Fitting a nanobody to a mixed polar and nonpolar site

A surface that mixes oily and polar side chains poses two problems at once. A binder must cover the nonpolar groups closely, and it must offer hydrogen bonds to the polar groups that it cuts off from water. The site considered here, on the stage 0 sporulation protein A homolog from Youngiibacter, sets a methionine and an isoleucine among serines, a glutamine and several charged residues.

The target sequence, which may be one domain of the protein, is: MKEQTIVIGHSSMSVIEKLRTSLERRGYRIYAFQSIEEVLRTARRVKPDIVIMPLEIGGSSTVATARVLESDFVTSVVFIVDQPEGPFRKTLETMNLYAYITFPMTLDSLYKTVELAVNTSRKILELKLKLLEVEKKLEGRITVEKAKGILMKEENMTEEEAFACLRKMAMDMCLPMEKAAKAVVSHGFRKE

The starting nanobody is: EVQLQESGGGLVQAGGSLRLSCAASGRTFSIDSMGWFRQAPGKEREFVAEIQWSGDRTYYADSVKGRFTISRDNAKNTVYLQMNSLKPEDTAVYYCAANVPSSPQTFYWGQGTQVTVSS

Backbone model:
């Protein structure tokens, strides 16, 4: 089982220490940084369950970094916000953001919010990775069908002959069927 | 490993001043920030002041703003806390902290130096 890991970004030692101390008591492994760059680099390396950071660190927006982390399936972000209304709400709606933290808050509220965020992040990342796998398989099937169509039309093969041809090409090239098919779609069939 | 050594604590009368120093030493490292926390008897450790290496930005707890000044030596990994207009409420063990990004375990801490402000 993977240890539960959190990356914290914040410009303030005070906030970092409060969060780190509280969350380490709950058994989380904490990495904490005062720069957006270190947060991103470390998050990519360790793939934490969540990243906690405000909308700005040192006057620089964190929103773009949060979007990169989400789009690359690295982790989910929990924002520290002063005001959860207005323009921030629209930012939330464009992201798969599952929680935010507003200070002041009780330790009990912090623990419950983080626990829910960590558990939800694990499930959503799992689902996103599965969806990507299914999409890749579908794209592969479409490419194989296109290649079969080219072989049937241009080389006067039956469907069975075209499929066998693609399988042989894949075996000869030591490639997956989809890659051999992509070669046919991109460059046409070439007899050896 | 980074080691932090505080100095400059002691006994002082209310209204007086003290200057604390903290030097960071050890094998090759970089520092993002250094700061001070304090712990009075029976209380939790609380933030006092921080200086960030990039841009020399400083931050202070509300209870010390205007009285304490944090600064650093550009040529050394050393931070100073100038404490003016000291009050009995400032009595505590003062701890130096350093944020070293190469370490995943957050801050390095000094062993502390006692500051006692008599009324």
């Amino acid at each position: 089982m993977k240890e539960q890991t959190i990356v914290i970004g914040h410009s303030s030692m005070s906030v970092i220490e409060k969060l780190r101390t509280s969350l380490e008591r709950r058994g989380y492994r904490i990495y904490a940084f005062q720069s957006i760059e270190e947060v991103l680099r470390t998050a990519r390396r360790v793939k934490p369950d969540i990243v906690i950071m405000p909308l700005e660190i040192g006057g620089s927006s964190t929103v773009a970094t949060a979007r990169v982390l989400e789009s690359d399936f690295v982790t989910s972000v929990v924002f520290i916000v002063d005001q959860p209304e207005g323009p921030f709400r629209k930012t939330l709606e464009t992201m798969n953001l599952y929680a935010y933290i507003t200070f002041p808050m009780t330790l009990d509220s912090l623990y419950k919010t983080v626990e829910l965020a960590v558990n939800t992040s694990r499930k959503i990342l799992e689902l996103k990775l599965k969806l990507l796998e299914v999409e890749k398989k579908l794209e592969g099937r479409i490419t194989v069908e296109k290649a079969k169509g080219i072989l049937m039309k241009e080389e006067n093969m039956t469907e069975e002959e075209a499929f066998a041809c693609l399988r042989k090409m894949a075996m000869d090239m030591c490639l997956p069927m989809e890659k051999a098919a992509k070669a046919v779609v991109s460059h046409g069939f070439r007899k050896e | 490993e980074v080691q932090l050594q505080e100095s400059g604590g002691g006994l002082v009368q209310a209204g007086g001043s003290l200057r604390l120093s903290c030097a960071a030493s050890g094998r090759t490292f970089s520092i993002d920030s250094m700061g001070w926390f304090r712990q009075a008897p029976g209380k939790e450790r609380e933030f006092v002041a921080e200086i960030q290496w990039s841009g020399d930005r400083t931050y202070y707890a509300d209870s010390v703003k205007g009285r304490f000044t944090i600064s650093r030596d550009n040529a050394k990994n050393t931070v100073y806390l100038q404490m003016n207009s000291l009050k009995p409420e400032d009595t505590a063990v003062y701890y130096c902290a350093a944020n070293v990004p190469s370490s995943p375990q957050t801050f390095y801490w000094g062993q502390g130096t006692q500051v006692t402000v008599s009324s």

All structures and binding effects described here come from computation rather than experiment. Residues are numbered sequentially along each chain, not by an antibody scheme, and belong to the nanobody unless marked as the target's.

In the starting model, framework residue F37 lies against target M13 and E17, F47 against target S14, and W109 against target E17. Framework R45 forms a salt bridge with target E17 but sits near the like charge of target R20. From the loops, S33, E50 and N99 hydrogen bond to target Q34, E50 and Q52 bond to the target's backbone, and T106 and F107 add packing. Each candidate is made from, and compared with, the best design so far, called the incumbent.

The first candidate carries T106Q and F107W, both in CDR3. T106 rests on target R20 and A32, while F107 covers target M13, I16 and E17. Predicted affinity decreases sharply, and the starting design remains the incumbent. No reliable bound arrangement emerges, so there are no new contacts to inspect. Both side chains grow and may crowd the target helix, but their effects cannot be separated here.

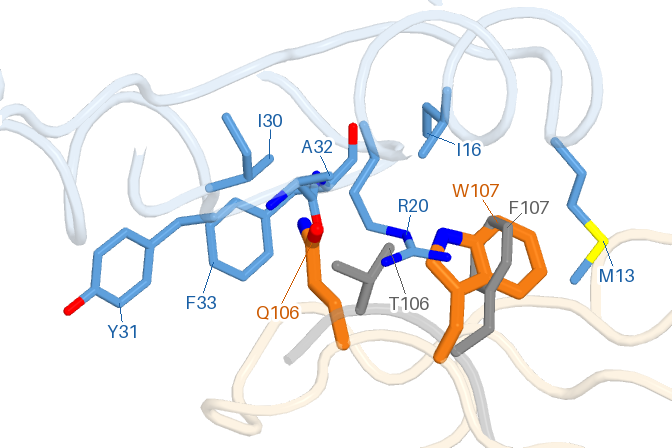
T106Q and F107W overlaid on the incumbent's pose near target M13, I16, R20 and A32, with old side chains gray, new ones orange and target residues blue. Each close-up shows one of several predicted models, with close polar atoms joined by dashes; the text counts only contacts that most of the models share.

The next candidate pairs E50Y in CDR2 with A98M in CDR3. E50 lies against target M13 and hydrogen bonds to its backbone and to target Q34, whereas A98 only grazes that methionine. The modelled interaction gets much weaker, and both edits are dropped. The complex is too uncertain to read. A tyrosine probably cannot reproduce the bonding of a compact carboxylate, and methionine adds bulk nearby.

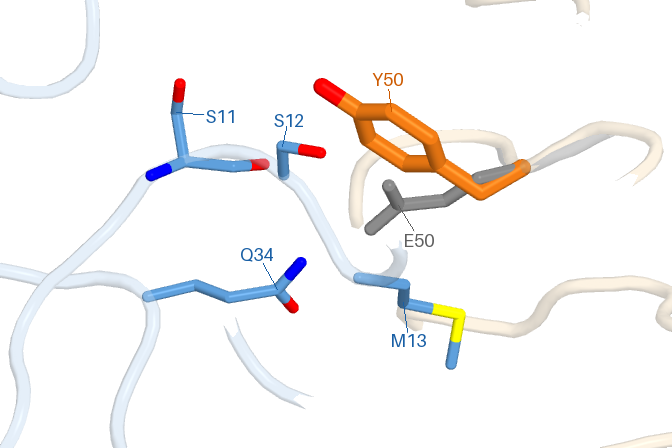
E50Y overlaid on the incumbent's pose, with target S11, S12, M13 and Q34.

Another candidate makes two CDR2 edits, E50N and Y59M. E50 links the backbone of target M13 with target Q34, and Y59 has no lasting contact. The result is a large predicted loss, so the incumbent stands. The nanobody cannot be placed with confidence. Asparagine is polar but shorter than glutamate and uncharged, so it may fail to hold both partners, although Y59M could also contribute.

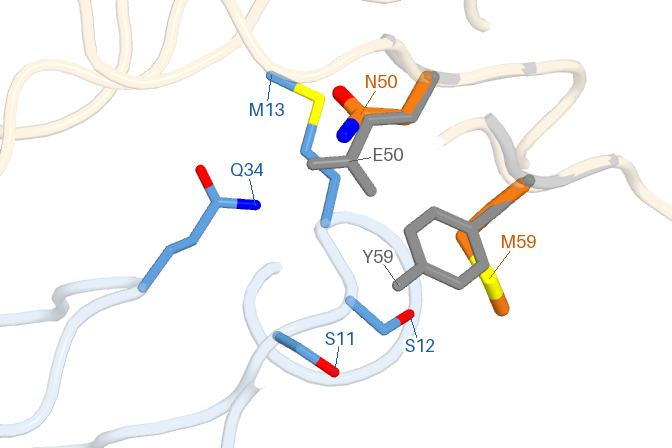
E50N and Y59M overlaid on the incumbent's pose, with target S11, S12, M13 and Q34.

R57T in CDR2 comes together with P104S in CDR3. R57 brushes target G58, and P104 makes no consistent contact. Predicted affinity falls steeply, and neither edit is kept. No dependable pose remains, and the old contacts do not explain why. Because proline restricts the backbone, one possibility is that its removal loosens CDR3.

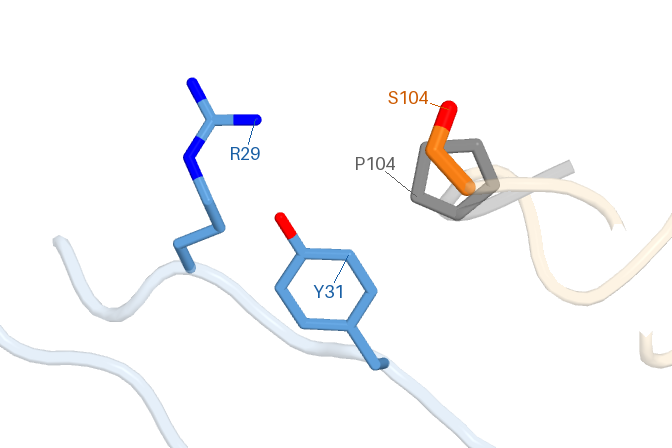
P104S with target R29 and Y31.

The single edit S102G removes a CDR3 side chain that has no regular partner on the target. Predicted affinity increases, and this candidate becomes the incumbent. The backbone of G102 now hydrogen bonds to target E38. Glycine allows backbone angles that are costly for other residues, so it plausibly lets the loop turn an amide toward the carboxylate. Removing a side chain can thus create a contact.

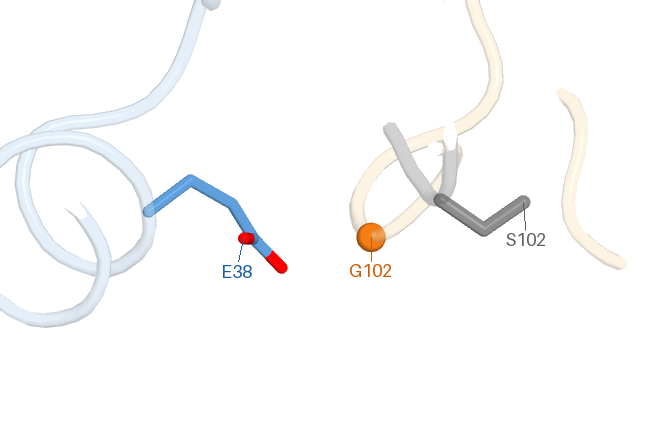
S102G with target E38.

With G102 in place, a candidate combines E50D and S103T. E50 still bonds to target Q34 and the backbone of target M13, while S103 in CDR3 just reaches target F33. The modelled interaction becomes far weaker, and the edits are discarded. New contacts cannot be assigned. Aspartate keeps the charge but is one methylene shorter, which suggests that reach matters, though the branched threonine may also disturb its loop.

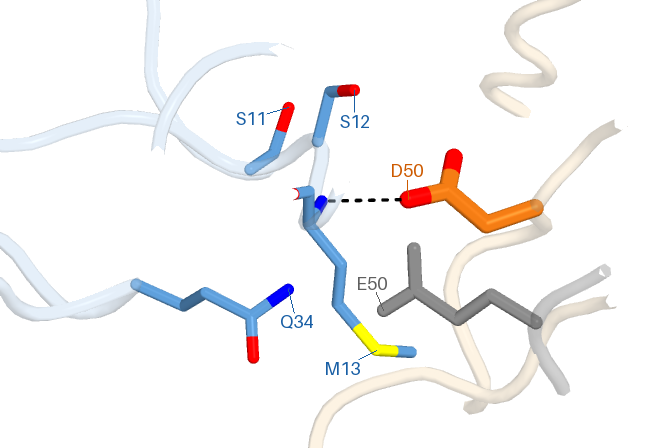
E50D with target S11, S12, M13 and Q34.

E50I and A98W alter the glutamate that bridges target M13 and Q34 and the alanine that skims target M13. A large predicted loss follows, leaving the incumbent unchanged. The model settles on no clear complex. Isoleucine could suit a methionine neighbor, but its side chain cannot hydrogen bond, so polar target groups would probably go unpaired. Tryptophan may also be too big for an alanine's place.

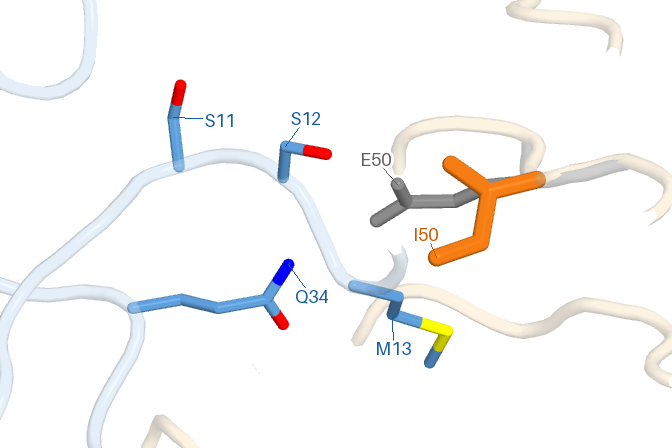
E50I overlaid on the incumbent's pose, with target S11, S12, M13 and Q34.

The next pair is S33H in CDR1 and T106M in CDR3. S33 hydrogen bonds to target Q34, and T106 sits against target A32. Predicted affinity decreases greatly, and the candidate is set aside. Its binding geometry is unresolved. Each edit puts a larger side chain where a small one already meets the target, so either could push the surfaces apart.

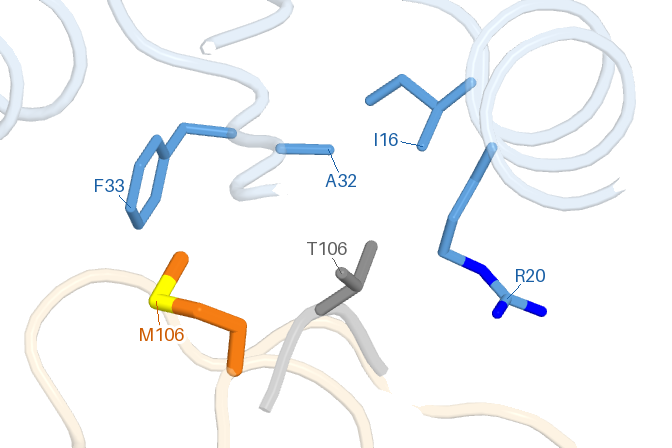
T106M overlaid on the incumbent's pose, with target I16, R20, A32 and F33.

Q52K in CDR2 is tried with P101A in CDR3. Q52 hydrogen bonds to the backbone of target S11, and P101 leans on target E38. The modelled interaction gets stronger, and both edits join G102 in a new incumbent. K52 keeps the backbone bond, while A101 has no steady contact. A charged amine may be a better partner for a backbone carbonyl, or alanine may relax the loop. The contacts do not show which edit is responsible.

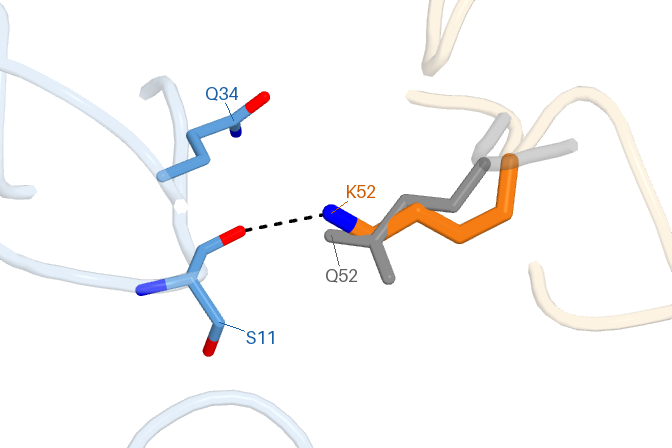
Q52K with target S11 and Q34.

On this background, a candidate introduces T106V and F107W. T106 now packs against target A32, and F107 against target M13 and I16. The predicted loss is large, and the incumbent stays. There is no trustworthy pose to examine. Valine is nearly the size of threonine, so suspicion falls on the larger indole ring, although the missing hydroxyl could matter too.

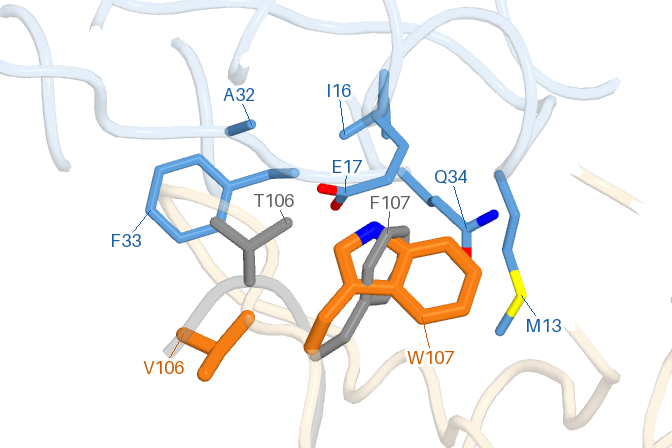
T106V and F107W overlaid on the incumbent's pose, with target M13, I16, A32 and F33.

S33M and G102L replace the serine bonded to target Q34 and the glycine that, in this incumbent, lightly touches target E38. Predicted affinity drops heavily, and neither edit is carried forward. The bound position is uncertain. Methionine lacks the serine's hydroxyl and leucine lacks glycine's backbone freedom, and either change could account for the result.

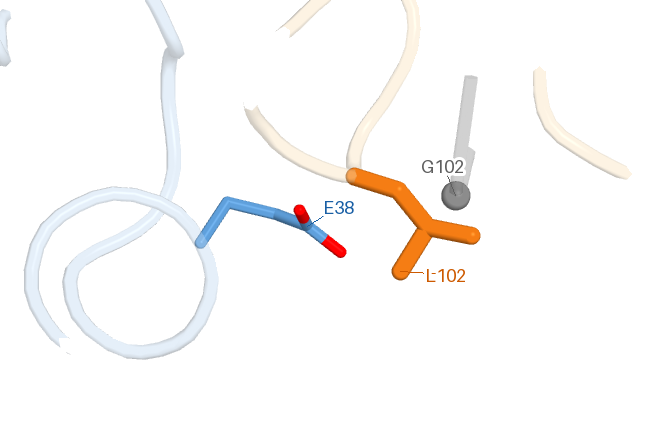
G102L overlaid on the incumbent's pose, with target E38.

Two CDR3 edits, A97S and F107L, come next. A97 has a glancing contact with target M13, and F107 covers target M13 and I16. The modelled interaction weakens greatly, so the pair is rejected. No convincing complex is predicted. Leucine may fill less of the nonpolar patch than a phenyl ring, while serine brings a polar group close to the methionine.

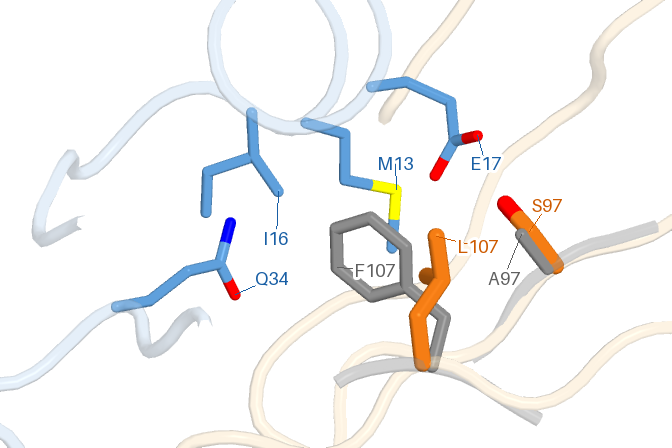
A97S and F107L overlaid on the incumbent's pose, with target M13, I16, E17 and Q34.

F107L is then paired with S103P. The phenylalanine lies on target M13 and I16, and the serine scarcely meets target F33. This gives a large predicted loss, and the incumbent holds. The new contacts cannot be read. Losses with two different partner edits point toward F107L, but do not isolate it, since proline could itself reshape the loop.

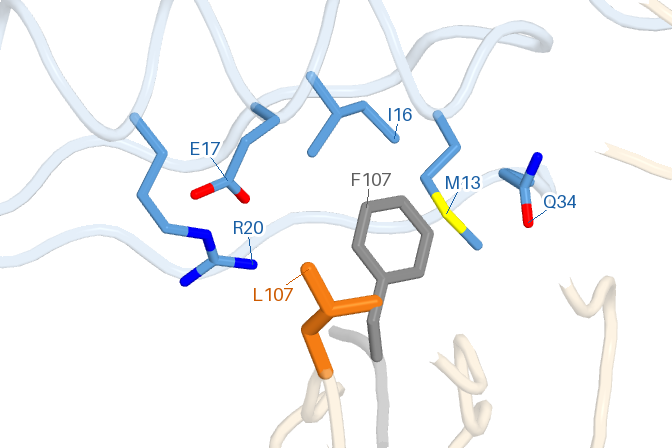
F107L with target M13, I16, E17, R20 and Q34.

A candidate carrying only F107W enlarges the ring that rests on target M13 and I16. Predicted affinity decreases sharply, and F107 is retained. The model gives no reliable placement, and here one edit is sufficient for the loss. Tryptophan is also aromatic and largely nonpolar, so shape is the likely difficulty. Together with the leucine candidates, this suggests a space closely matched to phenylalanine.

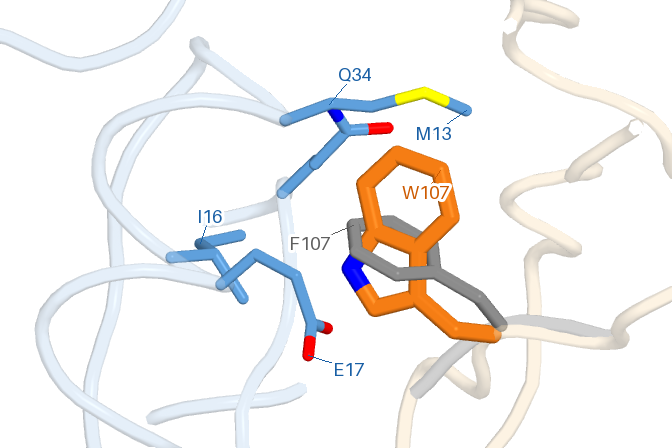
F107W overlaid on the incumbent's pose, with target M13, I16, E17 and Q34.

E50D is now combined with S103G. E50 spans the backbone of target M13 and the side of the site bearing target Q34, and S103 grazes target F33. The modelled interaction gets far weaker, and both edits are dropped. The pose is again poorly defined. Every replacement of E50 accompanies a large loss, consistent with a need for both its length and its carboxylate, though none is tested alone.

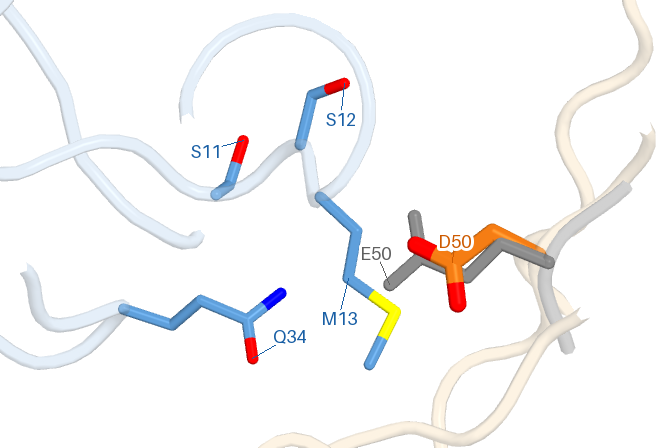
E50D beside target S11, S12, M13 and Q34.

G102K and P104V both fall in CDR3, where G102 brushes target E38 and P104 has no persistent contact. A steep predicted loss leaves the incumbent in place. Lysine could in principle pair with the target glutamate, but no credible complex shows this. Glycine and proline have distinctive backbone preferences, and replacing both probably changes the shape of the loop.

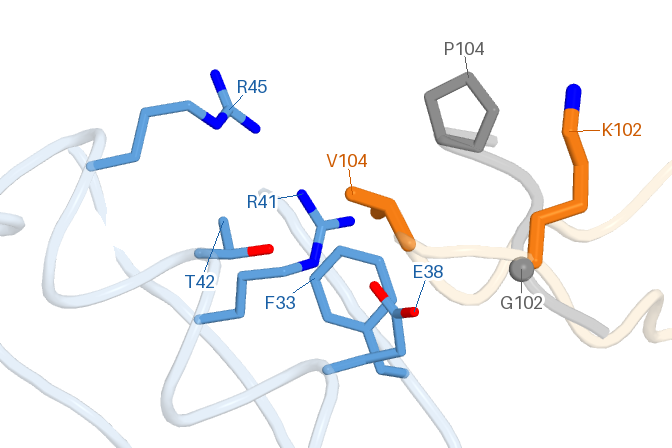
G102K and P104V overlaid on the incumbent's pose, with target F33, E38, R41, T42 and R45.

Another candidate carries D32T in CDR1 and A101T in CDR3. Neither old residue touches the target consistently. Predicted affinity increases, and the candidate becomes the incumbent. T32 just reaches target Q34, and T101 just reaches target E38. Such light contacts hardly explain the gain. Removing a negative charge in the region facing target E38 may help, as may a change in loop shape, but neither edit can be credited alone.

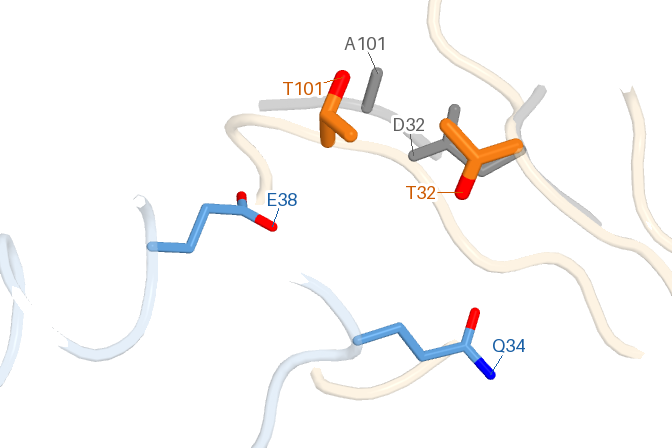
D32T and A101T with target Q34 and E38.

This incumbent is the best design overall. It differs from the start by D32T, Q52K, P101T and S102G, and its predicted affinity is much higher, although the modelled interface is only moderately confident. Its sequence is: EVQLQESGGGLVQAGGSLRLSCAASGRTFSITSMGWFRQAPGKEREFVAEIKWSGDRTYYADSVKGRFTISRDNAKNTVYLQMNSLKPEDTAVYYCAANVTGSPQTFYWGQGTQVTVSS

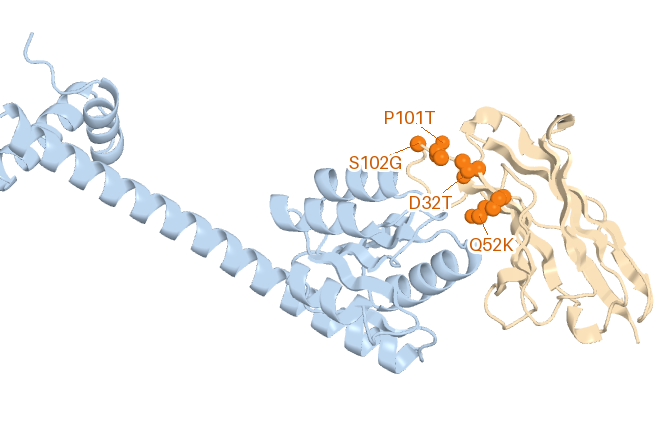
The whole final complex, with the target pale blue, the nanobody pale orange and the side chains that differ from the start as orange spheres.

For this target, the predictions favor a close nonpolar fit around target M13. Phenylalanine at 107 covers that residue and target I16, supported by F37 and the small A97. Elsewhere F47 lies on target S14, F37 and W109 on target E17, and T106 on target R20 and A32. Framework E44 adds a salt bridge to target R25 in the final model.

The polar groups appear to need partners of matching length. The predictions favor glutamate at 50, bonded to target Q34 and the backbone of target M13, with S33 and N99 also bonded to that glutamine and lysine at 52 reaching the backbone of target S11. Glycine at 102, whose backbone bonds to target E38, gives the only predicted gain traceable to a single edit.

The predictions disfavor tryptophan at 107 most clearly. On the less direct evidence of paired edits, they also disfavor leucine there, replacements of E50 or P104, and bulky residues at 33, 98, 102 and 106. They favor keeping the central packing and hydrogen bonds intact while adjusting the loops at the edge of the site.